# Single-residue variants of a nanobody designed against a Clostridium MqsR family toxin

The starting design is a nanobody (VHH) that sits against helices and an adjoining loop of its target, a *Clostridium* MqsR family toxin from a type II toxin-antitoxin system. All structures here are predicted, and every outcome is inferred from them rather than measured.

Target: MIDEILKTLLKKVKELTLKKGVILANRDKNVEFLREYGLTDECVKEAILQLTPRNYRKGPEEDRDGYPGYVYVFKSNYLTEDVIYIKIRYNPPDELVFISFHKDNK

Starting design: EVQLVESGGGVVQPGGSLRLSCAASGFTVSKYFMYWYRQAAGIERELIAAITPTGITYYVDSVKGRFTISRDNSENTMYLQMNSLRAEDTGLYYCAREVSLSRRVIFGVDFIWGQGTLVTVSS

Backbone model:
């Protein structure tokens, strides 16, 4: 089931985040969002640790730029009243990048 | 100076319990991500549990339900309650504090470590 796949994915995402930190893509939207809301890397990690399958929105999908692994989208309001758009690319066993971590523009 | 001192290790029988302590000085425990790692002979240190500044906890599957991480802010001390101990839990247990890194793009983490406290589970 997709729910069990998401639980397994999220366990690995949280493990890598704690062991290796958050690898966040250097995009203006990500950087500006963190600065605007005064969010530290600790805040970002706490939001990631709070993700459950209920935050899931989309994926797995192939990366449009051809990078190996699969892309998943989550949305969270843990840190702010605004909904945060979170997009990750995960390539087993240990490659994880946060492509997006910024305000949802909907 | 920042220091972490673990205590509470010892020899216990399978099924037994131990409570490890990590006394911190030079910083406030509740302001940092704090961790317990363990190291069995011939193996790299492995993460077993973490606690965040707001009290969110994380456990690896092998200890979930058996180990509880906590802290006492008045004593500036973190704890690891270990129940239902197994032989495979034998190892050197370290507490660690995350080093706060000022970066525009977050890459990796670094740690300040204690010296470790030995836990031996044997009959």
């Amino acid at each position: 089931m997709i729910d069990e796949i998401l639980k397994t994915l999220l366990k690995k995402v949280k493990e890598l985040t704690l062991k290796k930190g958050v690898i966040l893509a250097n995009r203006d939207k990500n950087v500006e969002f963190l600065r605007e809301y005064g969010l530290t890397d600790e805040c970002v990690k706490e939001a990631i640790l709070q993700l459950t399958p209920r935050n899931y929105r989309k994926g797995p999908e192939e990366d449009r730029d051809g990078y190996p692994g699969y892309v998943y989208v989550f949305k969270s309001n843990y840190l702010t009243e605004d909904v945060i758009y979170i997009k990750i690319r995960y390539n087993p066993p240990d490659e994880l990048v946060f492509i997006s971590f910024h305000k949802d523009n909907k | 100076e920042v220091q972490l001192v673990e205590s509470g290790g010892g020899v216990v029988q399978p099924g037994g319990s131990l409570r490890l302590s990590c006394a911190a000085s030079g910083f406030t425990v509740s302001k940092y991500f704090m961790y317990w790692y363990r190291q069995a002979a011939g193996i790299e240190r492995e993460l077993i549990a973490a606690i965040t500044p707001t009290g969110i906890t994380y456990y690896v599957d092998s200890v979930k339900g058996r180990f509880t991480i906590s802290r006492d802010n008045s004593e500036n001390t973190m704890y690891l309650q270990m129940n239902s101990l197994r032989a495979e839990d034998t190892g050197l247990y370290y507490c660690a504090r995350e080093v706060s890194l000022s970066r525009r793009v977050i890459f990796g983490v670094d740690f300040i470590w204690g010296q470790g406290t030995l836990v031996t589970v044997s009959s």

Numbering is sequential along each chain and follows no antibody scheme. Binder residues Phe33, Tyr35, Leu47, Ala50 and Tyr58 surround target Leu18. In CDR2, Thr52 and Thr54 hydrogen-bond to target Glu46, while binder Asp61 and Glu98 form salt bridges with target Lys11 and Lys45, respectively. CDR3 touches target Lys20, Ile23, Asn26 and Asp41. Each round tests one edit against the working design, the best sequence up to that point.

(1) Val109Tyr, in CDR3, weakens predicted binding. The valine rests against target Lys20 at the end of a helix, whereas the tyrosine variant cannot be placed reliably on the target. The ring may be too large for this site.

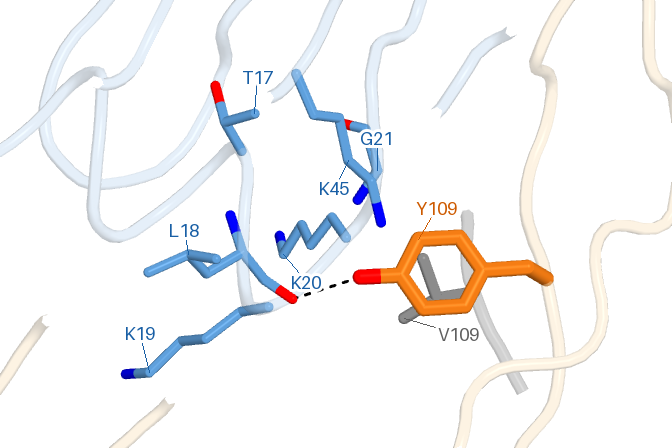
Val109Tyr near target Lys19, Lys20 and Gly21, with the old side chain gray, the new one orange and target residues blue. Here and below, any dashes link polar atoms that lie close in one sampled model; the discussion ignores those that don't recur across predictions.

(2) With Val109Asn, predicted binding is weaker. No dependable pose emerges to show what becomes of the contact with target Lys20. Asparagine is close to valine in size, which suggests that nonpolar character also matters here.

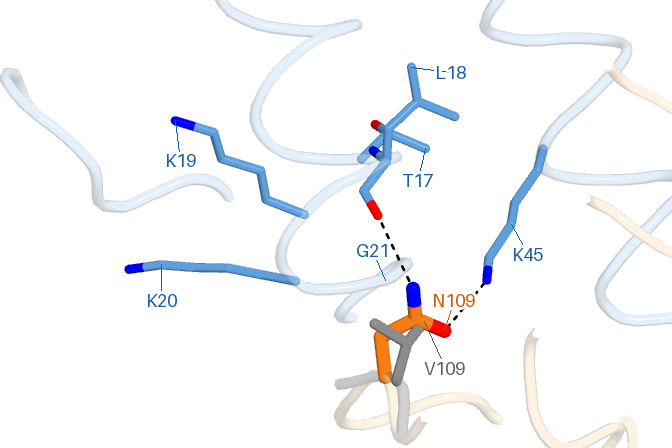
Val109Asn beside target Lys19, Lys20 and Gly21.

(3) Val109Glu also gives weaker predicted binding. A carboxylate could in principle pair with target Lys20, but the complex is too uncertain to show this. Valine's packing, perhaps against the lysine's hydrocarbon stem, seems more useful than an opposite charge.

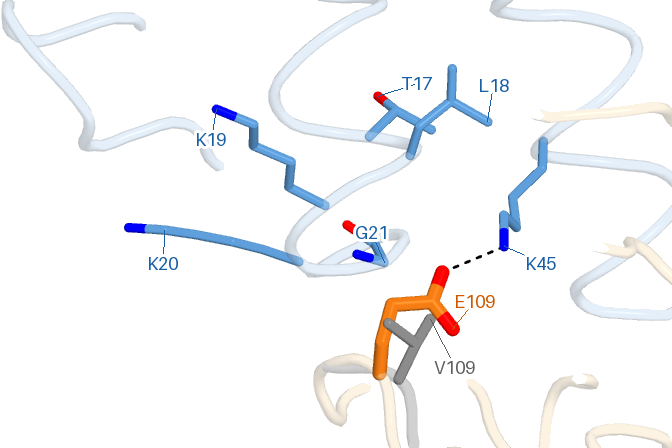
Val109Glu with target Lys19, Lys20 and Lys45.

(4) Thr52Arg, in CDR2, is predicted to bind more weakly. Threonine both touches and hydrogen-bonds to target Glu46, while the variant has no trustworthy pose. Arginine complements the glutamate's charge but may be too long for so close a contact.

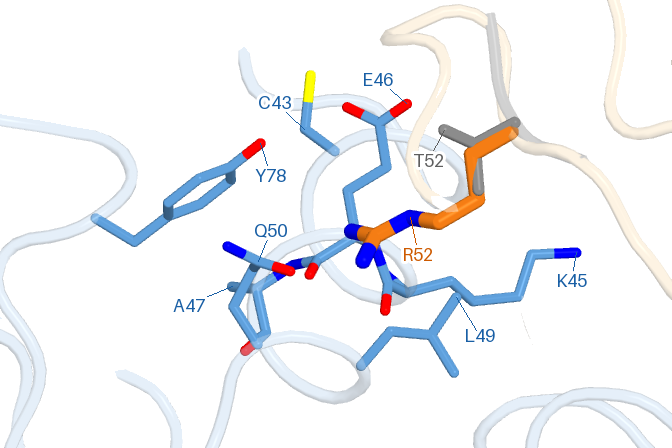
Thr52Arg laid onto the earlier design's pose, near target Glu46, Leu49 and Gln50.

(5) Thr52Asn leaves predicted binding weaker as well. Asparagine could donate a hydrogen bond to target Glu46, but its contacts cannot be assigned. Taken with round 4, this suggests that the site depends on the particular reach and shape of threonine.

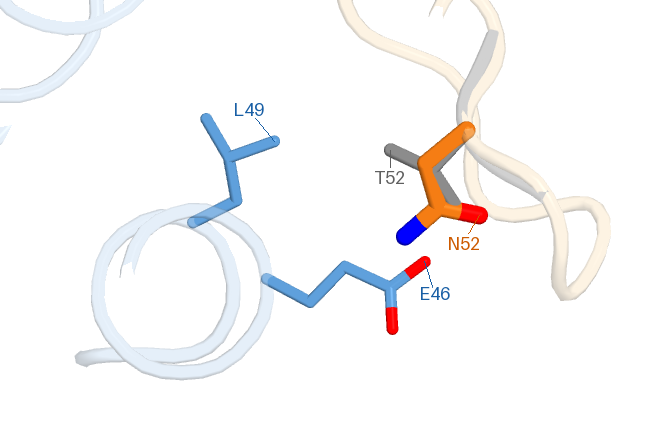
Thr52Asn superimposed on the earlier design's pose, with target Glu46 and Leu49.

(6) After Val105Tyr, in CDR3, predicted binding weakens. Valine lies against Asn26 in the target loop, and the tyrosine variant finds no well-defined placement. A large, rigid ring may fit poorly beside this loop.

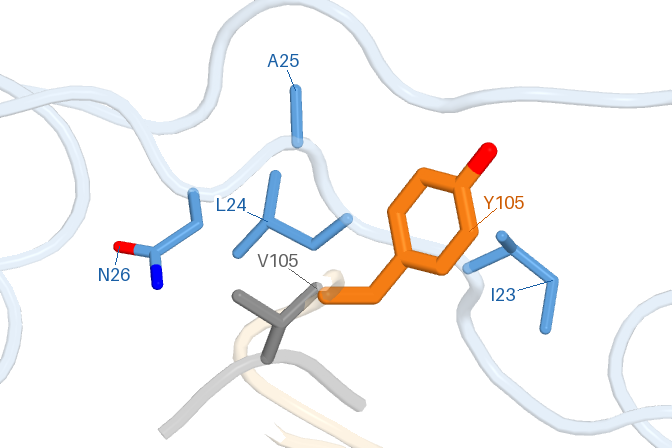
Val105Tyr alongside target Ile23, Leu24, Ala25 and Asn26.

(7) Ala50Leu, in CDR2, makes predicted binding weaker. The alanine methyl group meets target Leu18 among several other binder side chains. Leucine plausibly takes up room that Leu18 needs, although the variant's pose is too doubtful to confirm crowding.

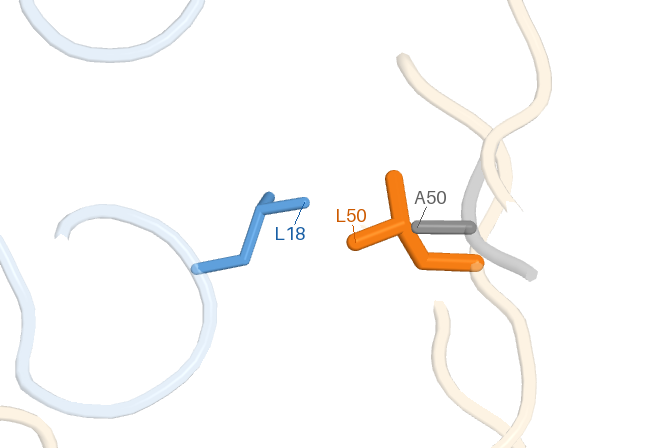
Ala50Leu next to target Leu18.

(8) For Tyr58Arg, also in CDR2, predicted binding is weaker. Tyrosine lies across Lys14, Glu15 and Leu18 on a target helix, and the variant yields no reliable contacts. Arginine removes that broad aromatic surface and may bring positive charge close to Lys14. The starting sequence remains the working design.

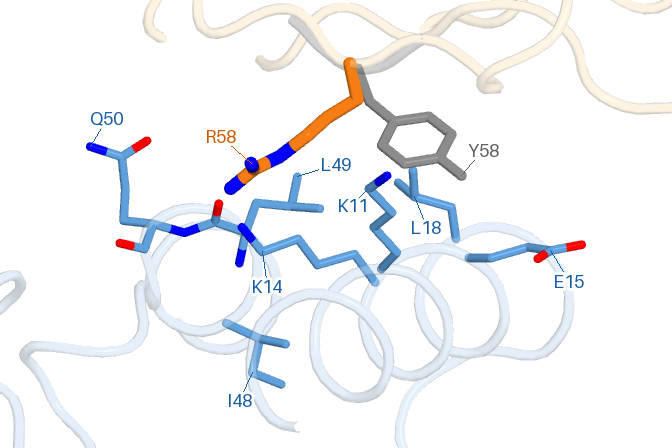
Tyr58Arg overlaid on the earlier design's pose, with target Lys11, Lys14, Glu15 and Leu18.

(9) Tyr35Gln, in CDR1, makes predicted binding much stronger and enters the working design. Tyrosine simply touched target Leu18, whereas glutamine hydrogen-bonds to its backbone. Elsewhere, binder Val105 gains a backbone-to-backbone hydrogen bond with target Leu24, and binder Phe33 loses contact with Leu18. The slimmer amide probably satisfies an exposed carbonyl near the helix end and may let CDR3 settle against the loop.

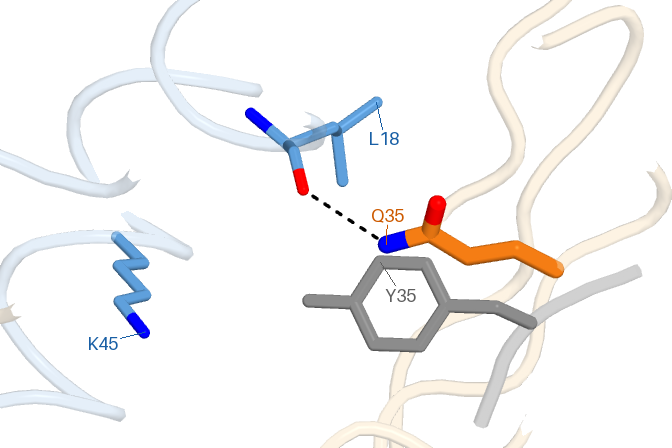
Tyr35Gln with target Leu18 and Lys45.

(10) With Val109Ala, predicted binding is much weaker. Valine now touches target Lys20 and Gly21. Alanine keeps only Lys20, although it adds a backbone hydrogen bond there and binder Glu98 gains packing against target Lys45. Two other hydrogen bonds disappear, from binder Ser102 to target Asp41 and from binder Val105 to target Leu24. Valine's branched side chain therefore appears to help seat the rest of CDR3.

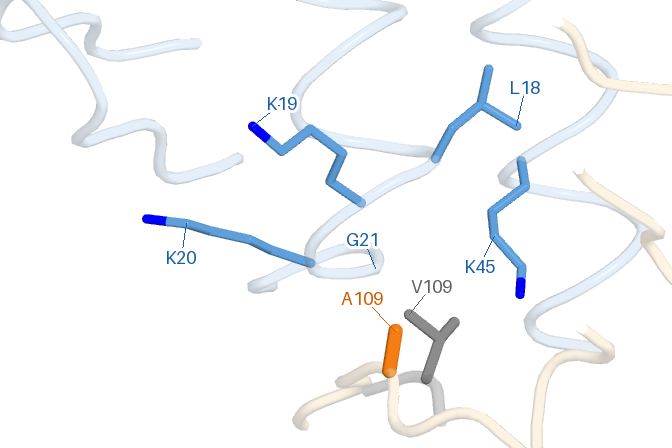
Val109Ala near target Lys20, Gly21 and Lys45.

(11) Val105Leu strengthens predicted binding and is carried forward. Leucine preserves the backbone hydrogen bond to target Leu24 and the packing against Leu24 and Asn26, and it also reaches target Val31. The extra carbon likely extends the hydrophobic contact without disturbing the backbone pairing.

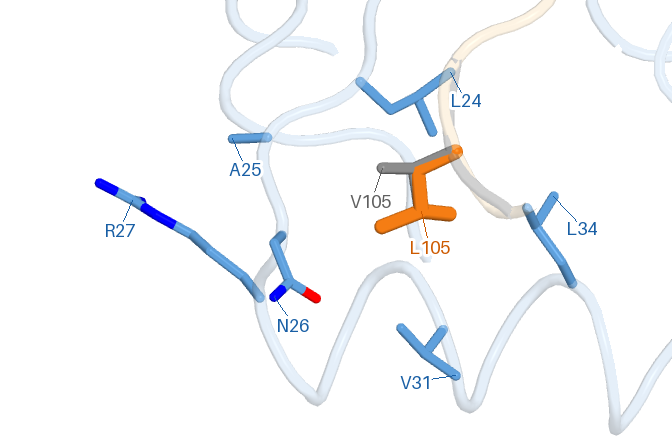
Val105Leu among target Leu24, Asn26 and Val31.

(12) Leu105Tyr gives weaker predicted binding, so leucine stays. Tyrosine retains the backbone bond and the contacts with target Asn26 and Val31. It adds a hydrogen bond to Asn26 but no longer packs against target Leu24. The polar contact apparently does not repay the lost nonpolar one, in keeping with the poor fit inferred in round 6.

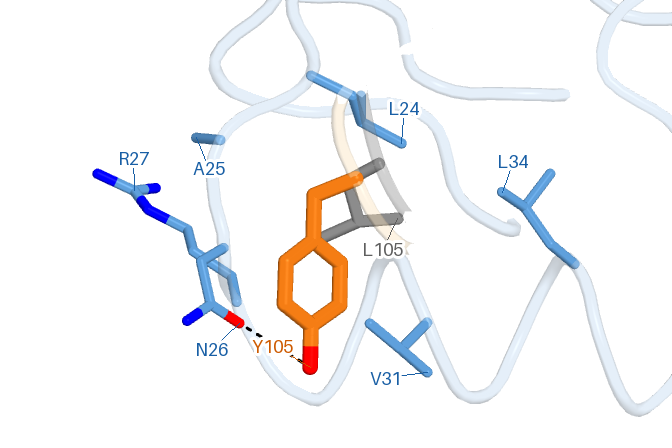
Leu105Tyr with target Leu24, Asn26 and Val31.

(13) For Thr54Arg, in CDR2, predicted binding is stronger, and the edit is kept. Arginine replaces threonine's side-chain hydrogen bond to target Glu46 with salt bridges to both Glu42 and Glu46. The backbone hydrogen bond and packing with Glu46 persist, the arginine also touches target Leu79, and binder Tyr58 gains a hydrogen bond to target Glu15. A long cationic side chain seems well suited to spanning two carboxylates one helical turn apart.

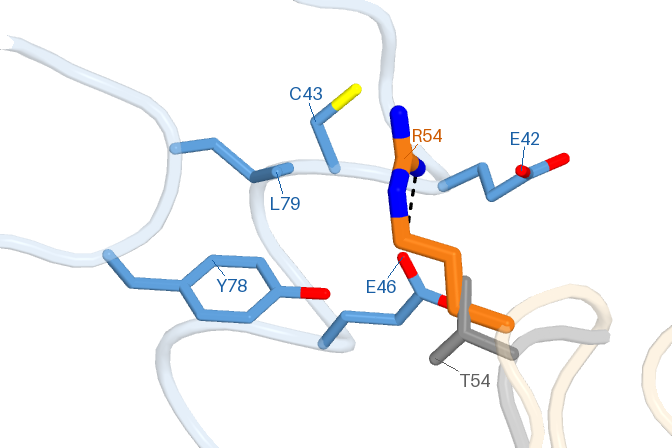
Thr54Arg beside target Glu42, Glu46 and Leu79.

(14) Phe111Leu, in CDR3, greatly weakens predicted binding. In the working design the phenyl ring lies against target Lys19, but the leucine variant cannot be positioned with confidence. The ring may cover the lysine's stem or support the shape of CDR3, though this single contact does not explain so large a loss.

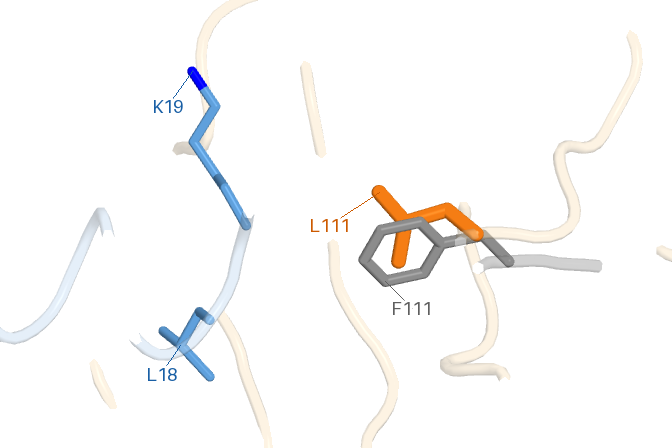
Phe111Leu near target Leu18 and Lys19.

(15) With Phe107Tyr, also in CDR3, predicted binding is weaker. Both residues form a backbone hydrogen bond with target Val22 and touch Val22, Asp41 and Val44, but tyrosine loses target Leu24. Binder Arg54 loses its salt bridge to target Glu42 and its contact with Leu79, and binder Phe33, which had regained target Leu18, parts from it again. The hydroxyl may be hard to accommodate in this largely nonpolar patch, shifting the binder.

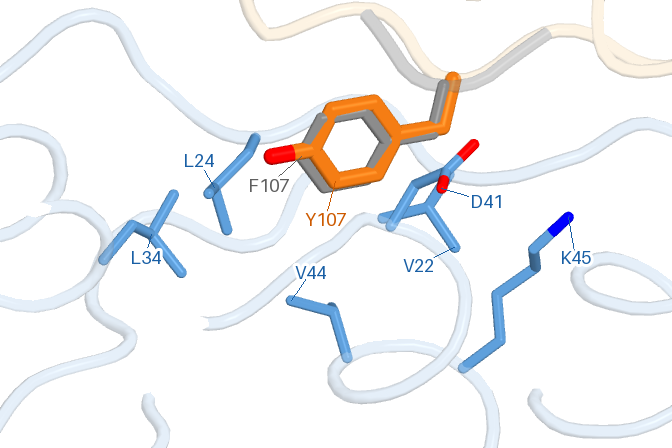
Phe107Tyr among target Val22, Leu24, Asp41 and Val44.

(16) Arg54Trp leads to far weaker predicted binding. Tryptophan rests on target Glu42 and Glu46 but gives up both salt bridges, the backbone hydrogen bond and the Leu79 contact. Binder Phe33, Thr52 and Pro53 also lose packing against target Leu18, Glu46 and Glu42, respectively. Arginine's advantage thus probably comes from charge and flexible reach, which bulk cannot replace.

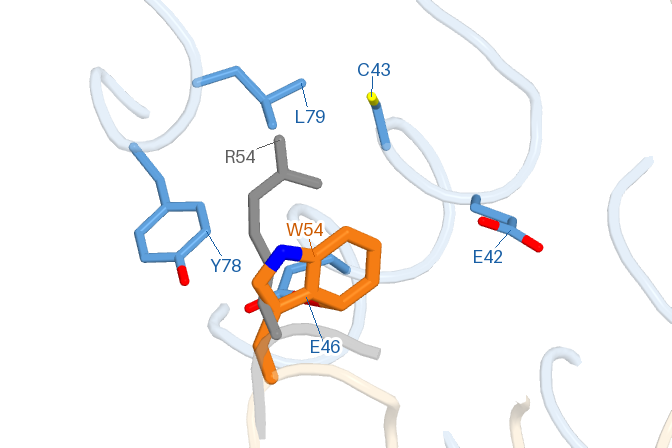
Arg54Trp with target Glu42, Glu46 and Leu79.

(17) Ile56Thr, in CDR2, weakens predicted binding. Isoleucine fits against target Glu46, Gln50 and Tyr78, and threonine trades that packing for hydrogen bonds to Glu46 and Gln50. Binder Leu47 gains a contact with target Glu15, but binder Arg54 loses both salt bridges. The new hydroxyl may compete with the arginine for Glu46 while covering less of the target's surface.

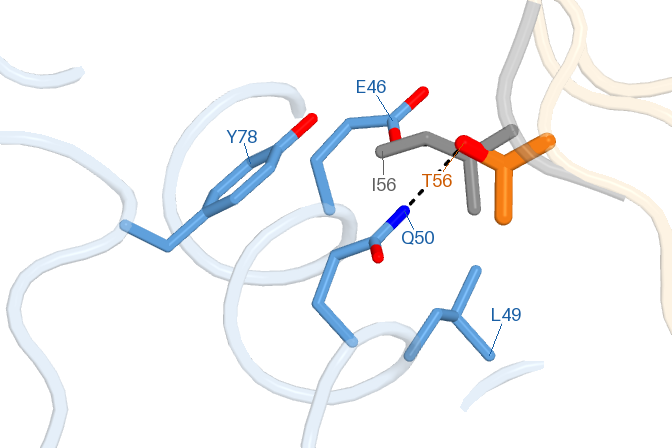
Ile56Thr near target Glu46, Gln50 and Tyr78.

The best design of the series carries Tyr35Gln, Thr54Arg and Val105Leu. Its predicted binding is much stronger than that of the starting design, and its interface is modelled with confidence.

Final design: EVQLVESGGGVVQPGGSLRLSCAASGFTVSKYFMQWYRQAAGIERELIAAITPRGITYYVDSVKGRFTISRDNSENTMYLQMNSLRAEDTGLYYCAREVSLSRRLIFGVDFIWGQGTLVTVSS

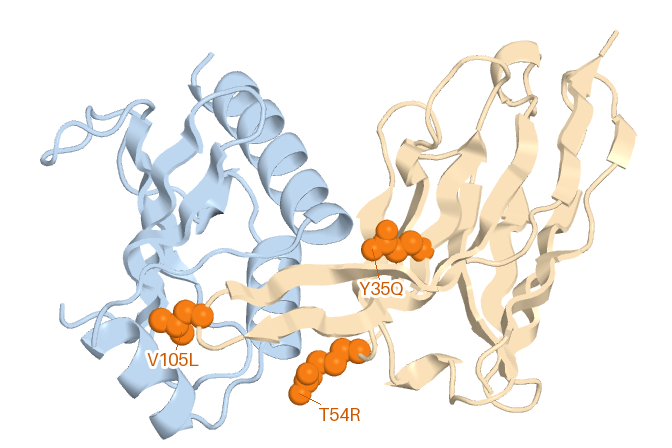
The whole final complex, with the target pale blue, the binder pale orange and the side chains that differ from the start as orange spheres.

The predictions favor a binder that grips three neighboring parts of this target. Around target Leu18, they prefer glutamine at binder position 35 to bond with the backbone, a small alanine at 50 and an aromatic tyrosine at 58. At the acidic pair Glu42 and Glu46, they prefer arginine at binder position 54, flanked by a short, hydrogen-bonding threonine at 52 and a nonpolar isoleucine at 56. Along the target stretch from Lys19 to Asn26, they favor a CDR3 that pairs backbone to backbone with Val22 and Leu24 and presents fitted hydrophobic side chains: Leu105, Phe107, Val109 and Phe111.

The same predictions argue against added bulk at binder positions 50 and 52, tyrosine at 105 or 107, tryptophan at 54, leucine at 111, and larger, smaller or polar replacements at 109. They also disfavor giving up nonpolar packing for a new hydrogen bond, as at 56 and 105. A nearby opposite charge is not enough to justify a charged residue: of those tried at 52, 54, 58 and 109, only the arginine that reaches both glutamates from position 54 strengthens predicted binding.